# Designing a minibinder against a Brevibacterium VapC toxin

The surface this binder covers runs from a histidine-rich loop, across a partly hydrophobic patch, to a corner where basic side chains mix with aspartates. It belongs to a VapC family ribonuclease toxin from a Brevibacterium toxin-antitoxin system. All structures and binding outcomes here are computational predictions, and none comes from an assay.

Target sequence: MKTDELELPDANVLIALFHRGHVHHESAAAWFNEVRRFATTPFTESAFLRLAMNPKIAGTAVGMADARRSLGSLRADSRWAFLEDDSSLVEPTVDLRGLGGYRQVTDYHLLNLIAGHDGWLATFDRKIAASLSQADRSLVRLLE

Starting binder, 70 residues in three helices: LFGPIDDAQAEQIYADMKKTAEKLKELDEDDRELKARAKDLAERFETASPAERRQLAGEYIGALVLYESR

Computed backbone of the complex, before any changes:
Amino acid sequence: MKTDELELPDANVLIALFHRGHVHHESAAAWFNEVRRFATTPFTESAFLRLAMNPKIAGTAVGMADARRSLGSLRADSRWAFLEDDSSLVEPTVDLRGLGGYRQVTDYHLLNLIAGHDGWLATFDRKIAASLSQADRSLVRLLE
Amino acid sequence: LFGPIDDAQAEQIYADMKKTAEKLKELDEDDRELKARAKDLAERFETASPAERRQLAGEYIGALVLYESR
């Protein structure tokens, strides 16, 4: 049972939270200090692990064990929830007219998913926020 | 998982900026956007103070994470 509205951080927010060199680290940390309930889902967990292990992002070799440890700390937080992947863009509840290309498909999937759970996507991505219909813009919490 | 960017890491990231600015193939708008950002950041890095170099490196990391998350 949820007692607060659910926030789904995208993989970029998750990386920024764990990467003190990321330009948005302080914003991600501020968000994490204030958020009352947050989720991960298979897409964001998988993307986090992939991005965390990318040496161009990490600046060094970060192994799977280190990436898993960081994700595990999120999953151990009492505010954490796991969001099952139970929606499809074949039957959308969000307006897809703003979906401009194949690189936005995952973002729209996450928006469609969180729309069914009375929450919103936490993101730094101004482009995805700007692409949404007026009715759907409340699904995005644009950080910083 | 990751600490603050130090001067050595900033130099490594600068090398990555230059590689992106020179070699990223422009197949879509996100490629063009990252390439342009990398070029701008690399040019500014060349005349920046050490503190600004670390900041520019952090800006590149943010852009790269966004690009790779899509």

The binder's N-terminal loop lies along target residues Phe18 to Gly21, and its third helix crosses the target's Val23, His22 and Ile57. An acidic cluster around the start of its second helix faces the target's Arg103 and Lys127. Each trial makes replacements in the baseline, the best binder so far.

## The basic corner and the first helix

Trial 1 puts tyrosine in place of Asp30 and histidine in place of Tyr67, and comes out behind in the prediction. Asp30 forms salt bridges with the target's Arg103 and Lys127, whereas tyrosine only rests against Arg103. At position 67, histidine hardly reaches the arginine that tyrosine packs against. Either loss could be responsible.

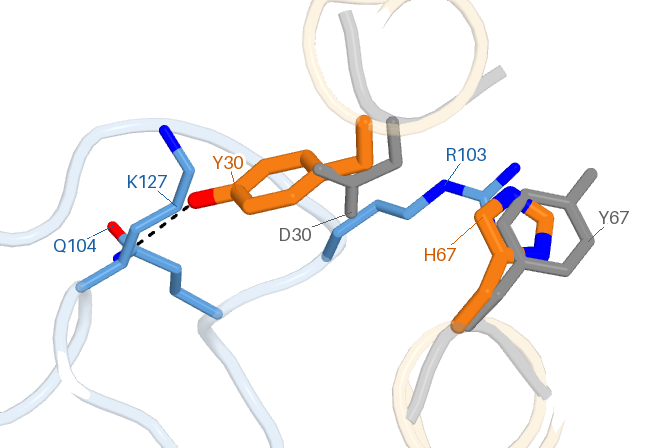
Tyrosine for Asp30 and histidine for Tyr67 near target Arg103 and Lys127, with old side chains gray, new ones orange and target residues blue. The close-ups each come from a single predicted structure, whose polar contacts are dashed; some don't hold up in repeat predictions, and the text doesn't count them.

Arginine in place of Gln12, in trial 2, leaves predicted binding about unchanged. Both side chains merely graze the target's Gly59 from the first helix, so the new charge finds no partner.

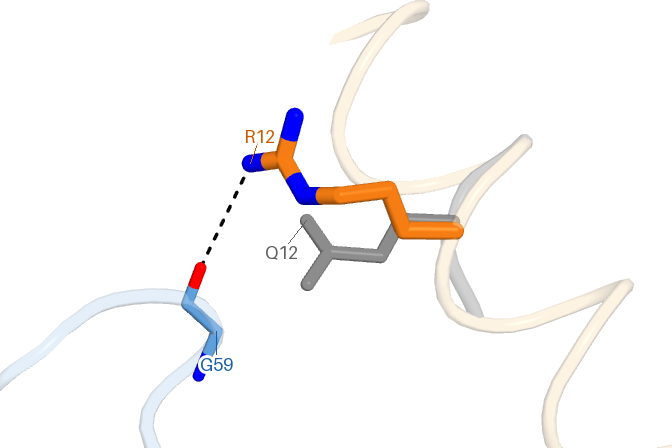
Arginine for Gln12, near target Gly59.

Trial 3, glutamate in place of Lys23, is predicted to be harmless. Neither side chain at this first-helix position keeps a contact with the target. The binder's Tyr67 slips off the target's Arg103 without evident cost, but the baseline stays.

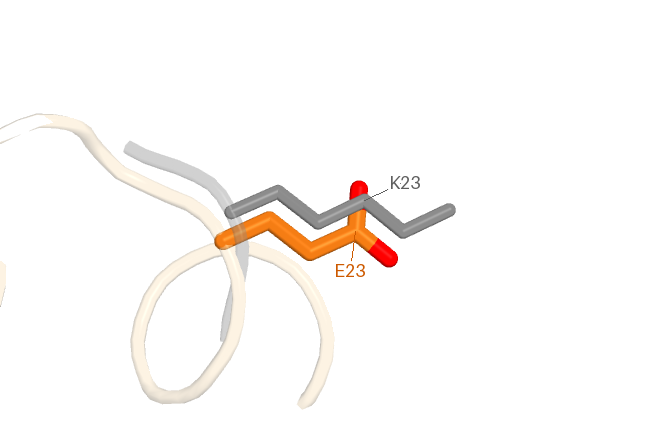
Glutamate for Lys23, with no target residue close enough to show.

## The third helix and the chain ends

Trial 4 combines tyrosine in place of Ile61 with serine in place of Val65, and is predicted to destabilize the complex severely. In the baseline, Ile61 lies against the target's His19 and His22, while Val65 nestles among Asn12, Ile15, His22 and Ile57. The variant cannot be placed reliably, so its contacts are unknown. Tyrosine may crowd the histidines, serine may be too small and polar for its site, or both.

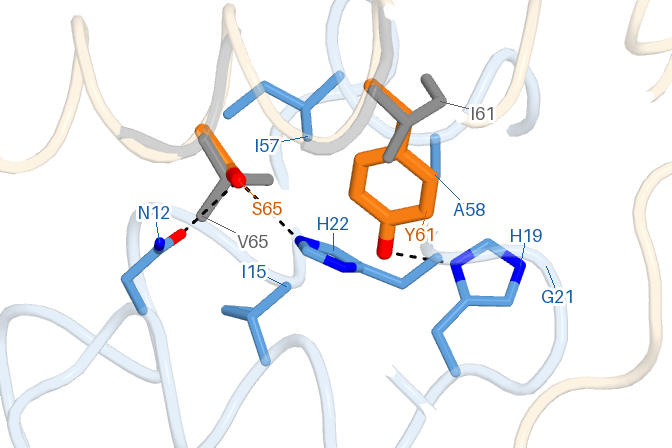
Tyrosine for Ile61 and serine for Val65, with target Ile15, His19, His22 and Ile57.

With tyrosine in place of Gly3 and aspartate in place of Arg70, trial 5 is predicted to be harmful. Position 3 only brushes the target's Arg20 and Gly21 with either residue. At the C-terminus, Arg70's salt bridge to the target's Asp125 disappears, and the new aspartate sits near the target's Asp107. Repulsion is a plausible cause, though losing glycine's flexibility could also matter.

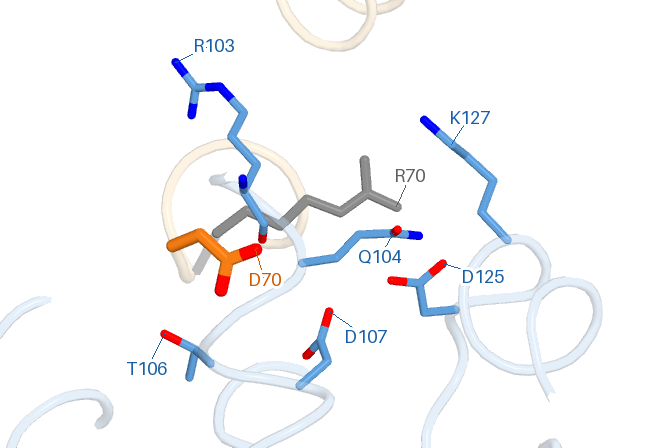
Aspartate for Arg70, near target Arg103, Asp107, Asp125 and Lys127.

## The central patch and neighboring loops

In trial 6, leucine in place of Asp16 is predicted to destabilize the complex. From the first helix, leucine packs against the target's Lys56, which aspartate scarcely touches, while the binder's Ile61 loses the target's His19. Removing a negative charge near the lysine may cost more than the packing repays.

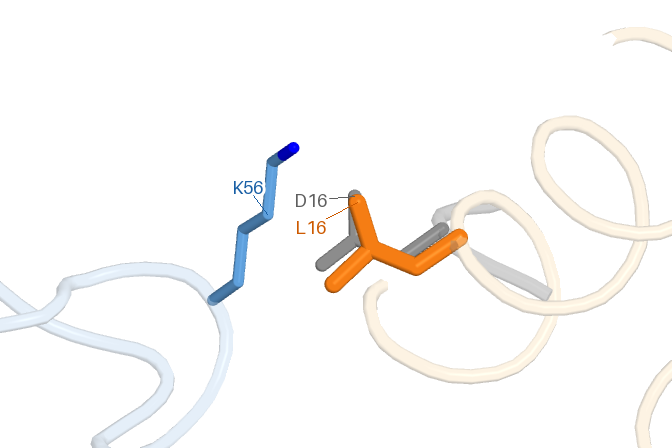
Leucine for Asp16, beside target Lys56.

Trial 7 puts proline in place of Lys25 and comes out ahead in the prediction, becoming the baseline. Neither residue has a lasting target contact, and the binder's Ile61 again leaves the target's His19, so contacts do not explain the gain. Proline may stiffen the loop leading to the acidic cluster.

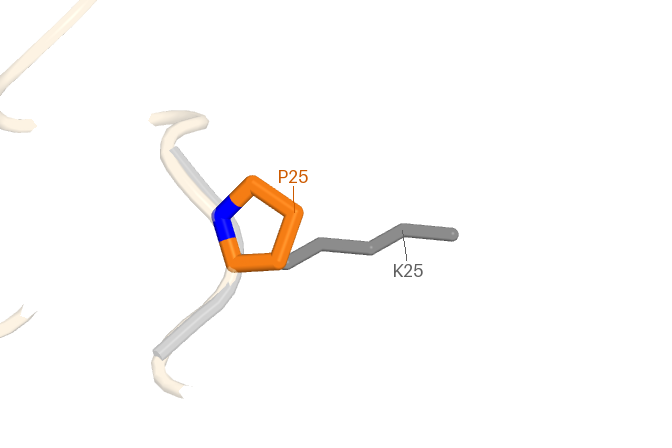
Proline for Lys25, with no target residue near enough to draw.

Asparagine in place of Phe2 and tyrosine in place of Glu68 make little predicted difference in trial 8, and neither is kept. Asparagine retains the backbone hydrogen bonds to the target's Phe18 and Arg20, but trades the ring's packing on Ala52, Ala58 and Val62 for a hydrogen bond to the Ala58 backbone. Tyr68 adds packing on the target's Lys56, which also gains a salt bridge from the binder's Asp16. Gains and losses may cancel.

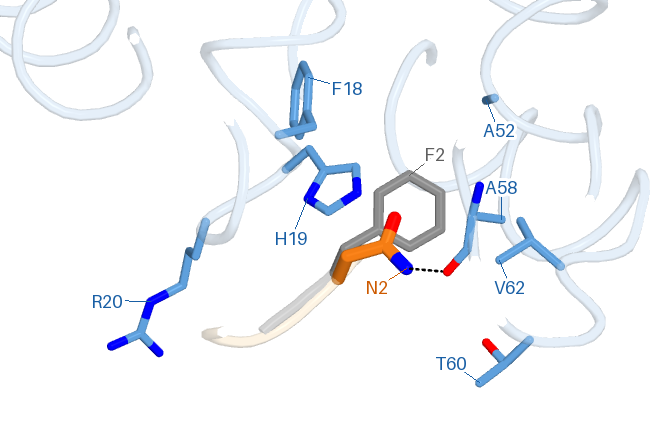
Asparagine for Phe2, among target Phe18, Arg20, Ala52, Ala58 and Val62.

Trial 9, serine in place of Gly58, is predicted to stabilize the complex and joins the baseline. This third-helix position keeps its backbone hydrogen bond to the target's Val23 and now packs against that valine too. The binder's Glu68 also settles against the target's Ile57. Serine probably fills a small gap, and it generally suits a helix better than glycine.

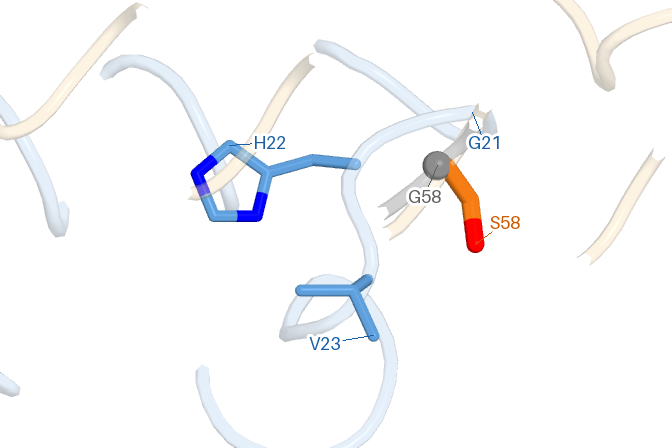
Serine for Gly58, beside target Gly21, His22 and Val23.

Trial 10 revisits arginine in place of Gln12, and the prediction again holds level. Glutamine has no persistent target contact in this baseline, and arginine only skims the target's Gly59.

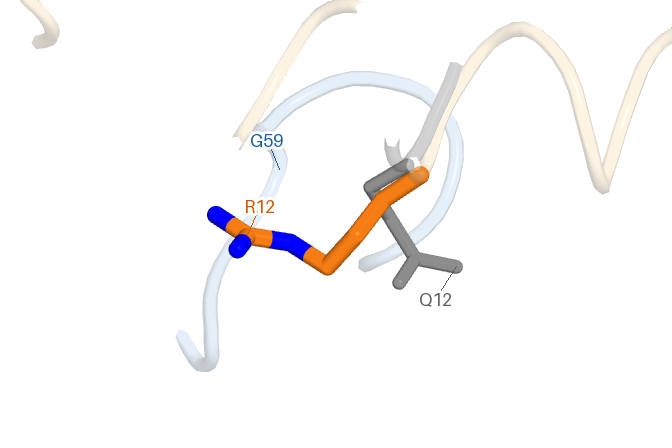
Arginine for Gln12, with target Gly59.

Glutamate in place of Gln9 is predicted to be neutral in trial 11. Both residues at this first-helix position stay clear of the target. The binder's Leu1 picks up the target's Val62 to no apparent benefit, and the baseline stands.

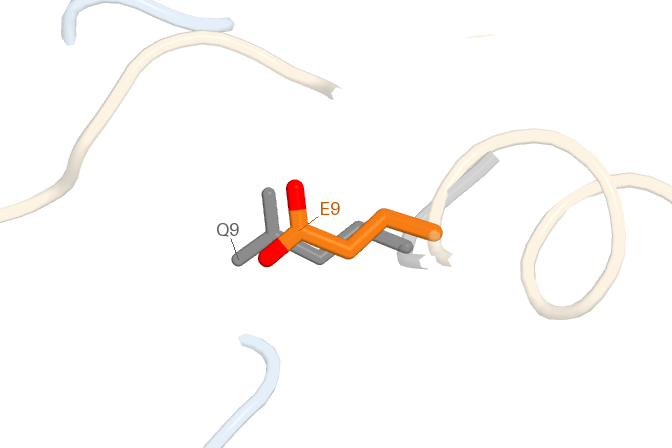
Glutamate for Gln9, with no target residue within drawing range.

Trial 12 pairs valine in place of Leu1 with glutamate in place of Lys19, and is predicted to be helpful, so both are carried forward. Valine still packs on the target's Phe18, but gives up a backbone hydrogen bond there and touches Ser70 instead of Phe48. Lys19 has no steady partner, whereas glutamate forms a salt bridge with the target's Lys56. Elsewhere, the binder's Tyr67 gains a hydrogen bond to the target's Arg103 as Asp30 loses its salt bridge to it. The new charge pair is an appealing explanation, but neither replacement is tested alone.

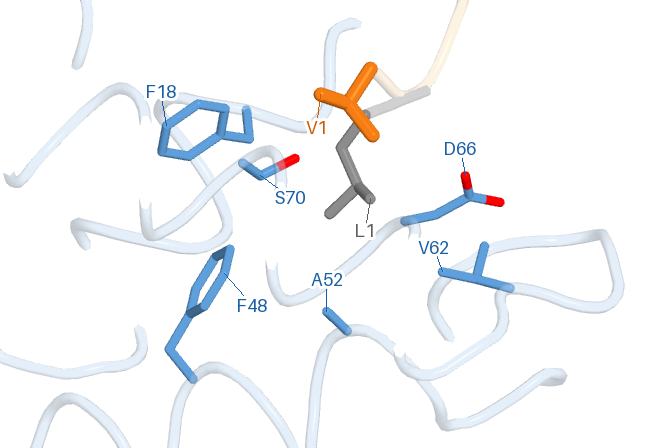
Valine for Leu1, near target Phe18, Phe48 and Ser70.

## The C-terminus beside the target's Asp125

In trial 13, glutamate in place of Arg70 comes out behind in the prediction. Arginine packs against the target's Arg103 and Lys127, despite their shared charge, and forms a salt bridge with Asp125. Glutamate loses all of this and brings a negative charge close to Asp125, which likely repels it.

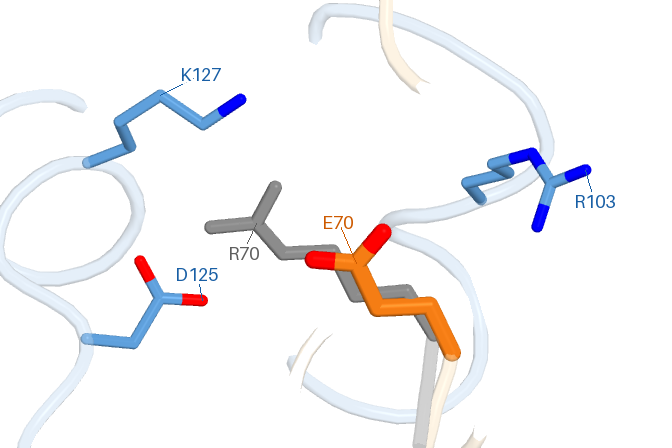
Glutamate for Arg70, near target Arg103, Asp125 and Lys127.

Lysine in place of Arg70, trial 14, is predicted to be harmless but no improvement, so arginine stays. Lysine still packs on the target's Arg103, preserves the Asp125 salt bridge and adds one to Asp107. Positive charge seems to matter more here than side-chain shape.

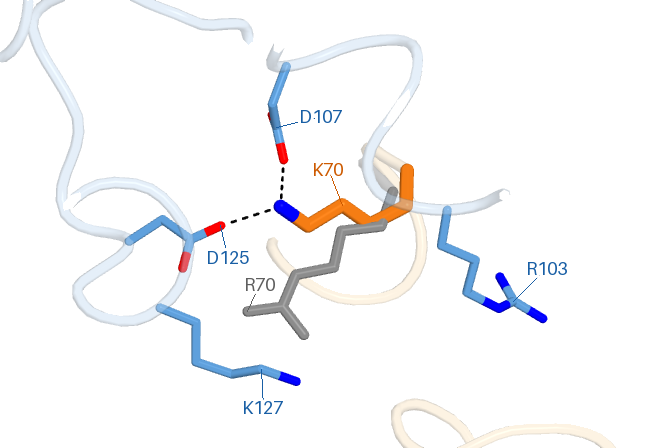
Lysine for Arg70, near target Arg103, Asp107 and Asp125.

Trial 15 uses isoleucine in place of Val1 and tyrosine in place of Arg70, a pair predicted to destabilize the complex. Isoleucine keeps valine's packing and restores the backbone hydrogen bond to the target's Phe18. Tyrosine offers the target's Asp125 a hydrogen bond instead of a salt bridge, and the binder's Tyr67 loses its hydrogen bond to Arg103. The missing charge fits the other results at position 70, although isoleucine's share is unknown.

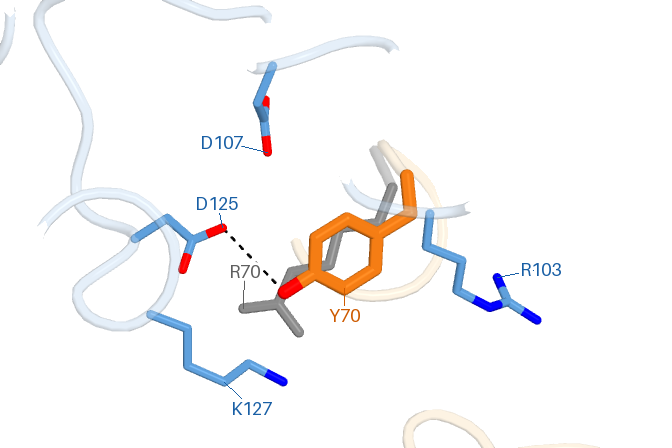
Tyrosine for Arg70, with target Arg103, Asp125 and Lys127.

## The N-terminal loop and the acidic cluster

Trial 16, leucine in place of Phe2, barely moves the prediction and is not kept. The backbone hydrogen bonds to the target's Phe18 and Arg20 survive, as does packing on His19 and Ala58. The ring's reach to Ala52 and Val62 is lost and appears dispensable.

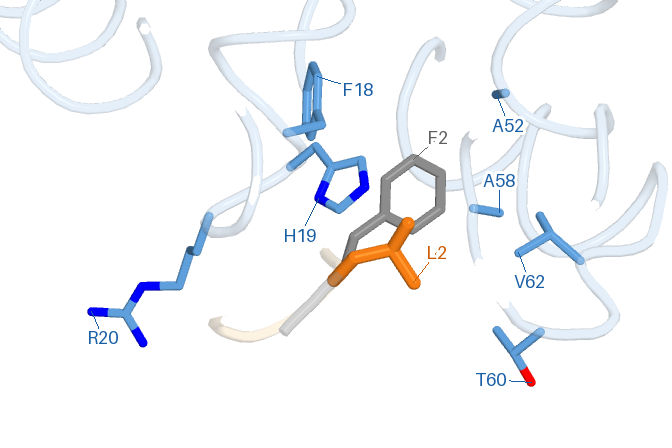
Leucine for Phe2, among target His19, Ala52, Ala58 and Val62.

Glutamate in place of Asp30 is predicted to be neutral in trial 17, leaving the baseline as it is. The longer side chain still rests on the target's Arg103 but drops the salt bridge to Lys127. The binder's neighboring Glu29 takes over that bridge, which may compensate.

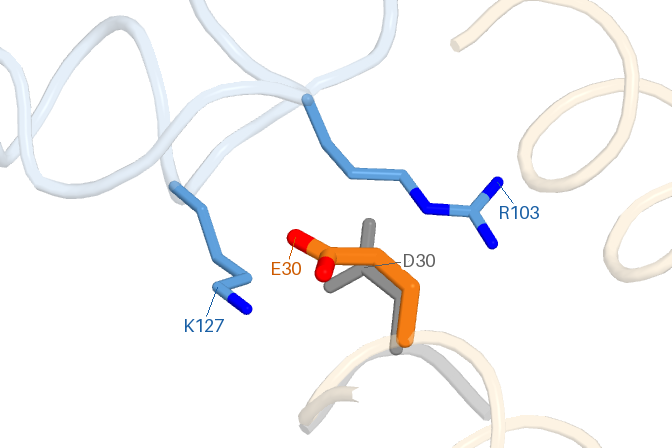
Glutamate for Asp30, near target Arg103 and Lys127.

Trial 18 introduces glutamate in place of Asp28 and phenylalanine in place of Tyr67, and is predicted to be harmful. Glutamate keeps the salt bridge to the target's Arg103 but loses the hydrogen bond to Tyr102. Phenylalanine still packs on Arg103, though without a hydroxyl its hydrogen bond is now a backbone one. Both chain ends also shed some packing. These conservative replacements may upset a precise polar fit, but their effects cannot be separated.

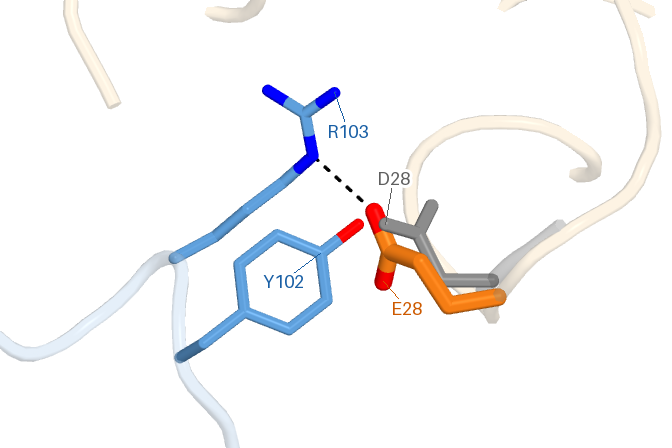
Glutamate for Asp28, beside target Tyr102 and Arg103.

With glutamine in place of Phe2 and arginine in place of Asp30, trial 19 comes out behind in the prediction. Glutamine keeps the same contacts as the tolerated leucine. Arg30 abandons the target's Lys127 for salt bridges with Asp107 and Asp125, while the binder's Tyr67 loses its hydrogen bond to Arg103. Arg30 may compete with the binder's Arg70 for Asp125, though burying a polar glutamine could also contribute.

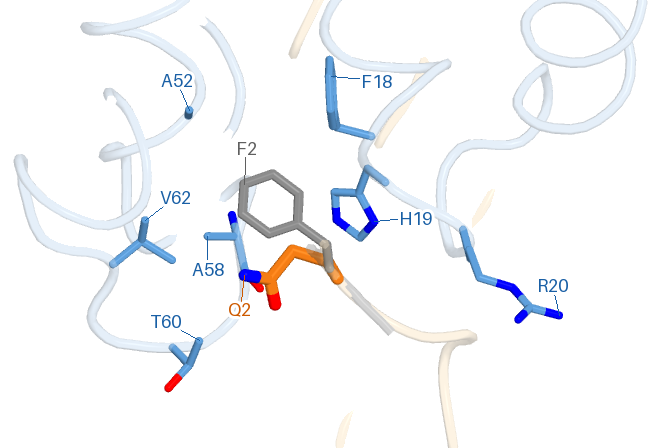
Glutamine for Phe2, among target Phe18, His19, Arg20 and Ala58.

## What this target wants

The best design is the baseline from trial 12, carrying Val1, Glu19, Pro25 and Ser58. It comes out far ahead of the start in the prediction, with a confidently modelled interface.

Final binder: VFGPIDDAQAEQIYADMKETAEKLPELDEDDRELKARAKDLAERFETASPAERRQLASEYIGALVLYESR

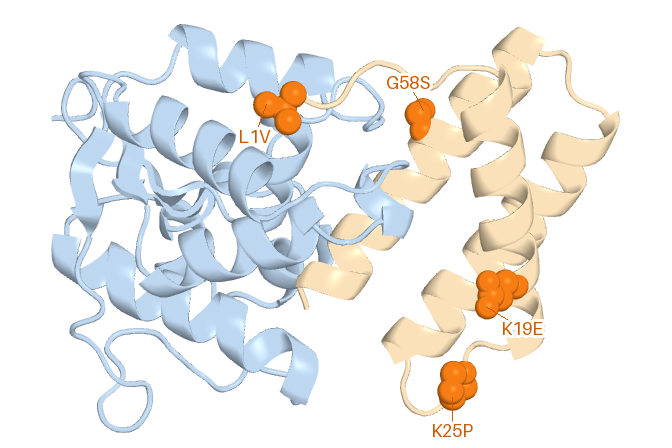
The final complex, with the target pale blue, the binder pale orange and side chains that differ from the start as orange spheres.

The predictions favor compact hydrophobic side chains at binder positions 61 and 65, against the target's His22, Ile15 and Ile57, and serine over glycine at 58, against Val23. Position 2 pairs its backbone with the target's Phe18 and Arg20 and accepts phenylalanine or leucine. Proline suits the loop at 25, while positions 9, 12 and 23 offer little in the replacements tried.

Charge is best matched locally. The favored binder presents acids at 28, 30, 31 and 33 to the target's Arg103 and Lys127, with Tyr67 alongside, and Glu19 to the target's Lys56. Position 70 wants arginine or lysine for the target's Asp125, even with basic neighbors close by.

The predictions argue against an acid at 70, leucine at 16, and above all tyrosine at 61 together with serine at 65. On evidence from paired replacements only, they also discourage removing the acid at 30 or the tyrosine at 67.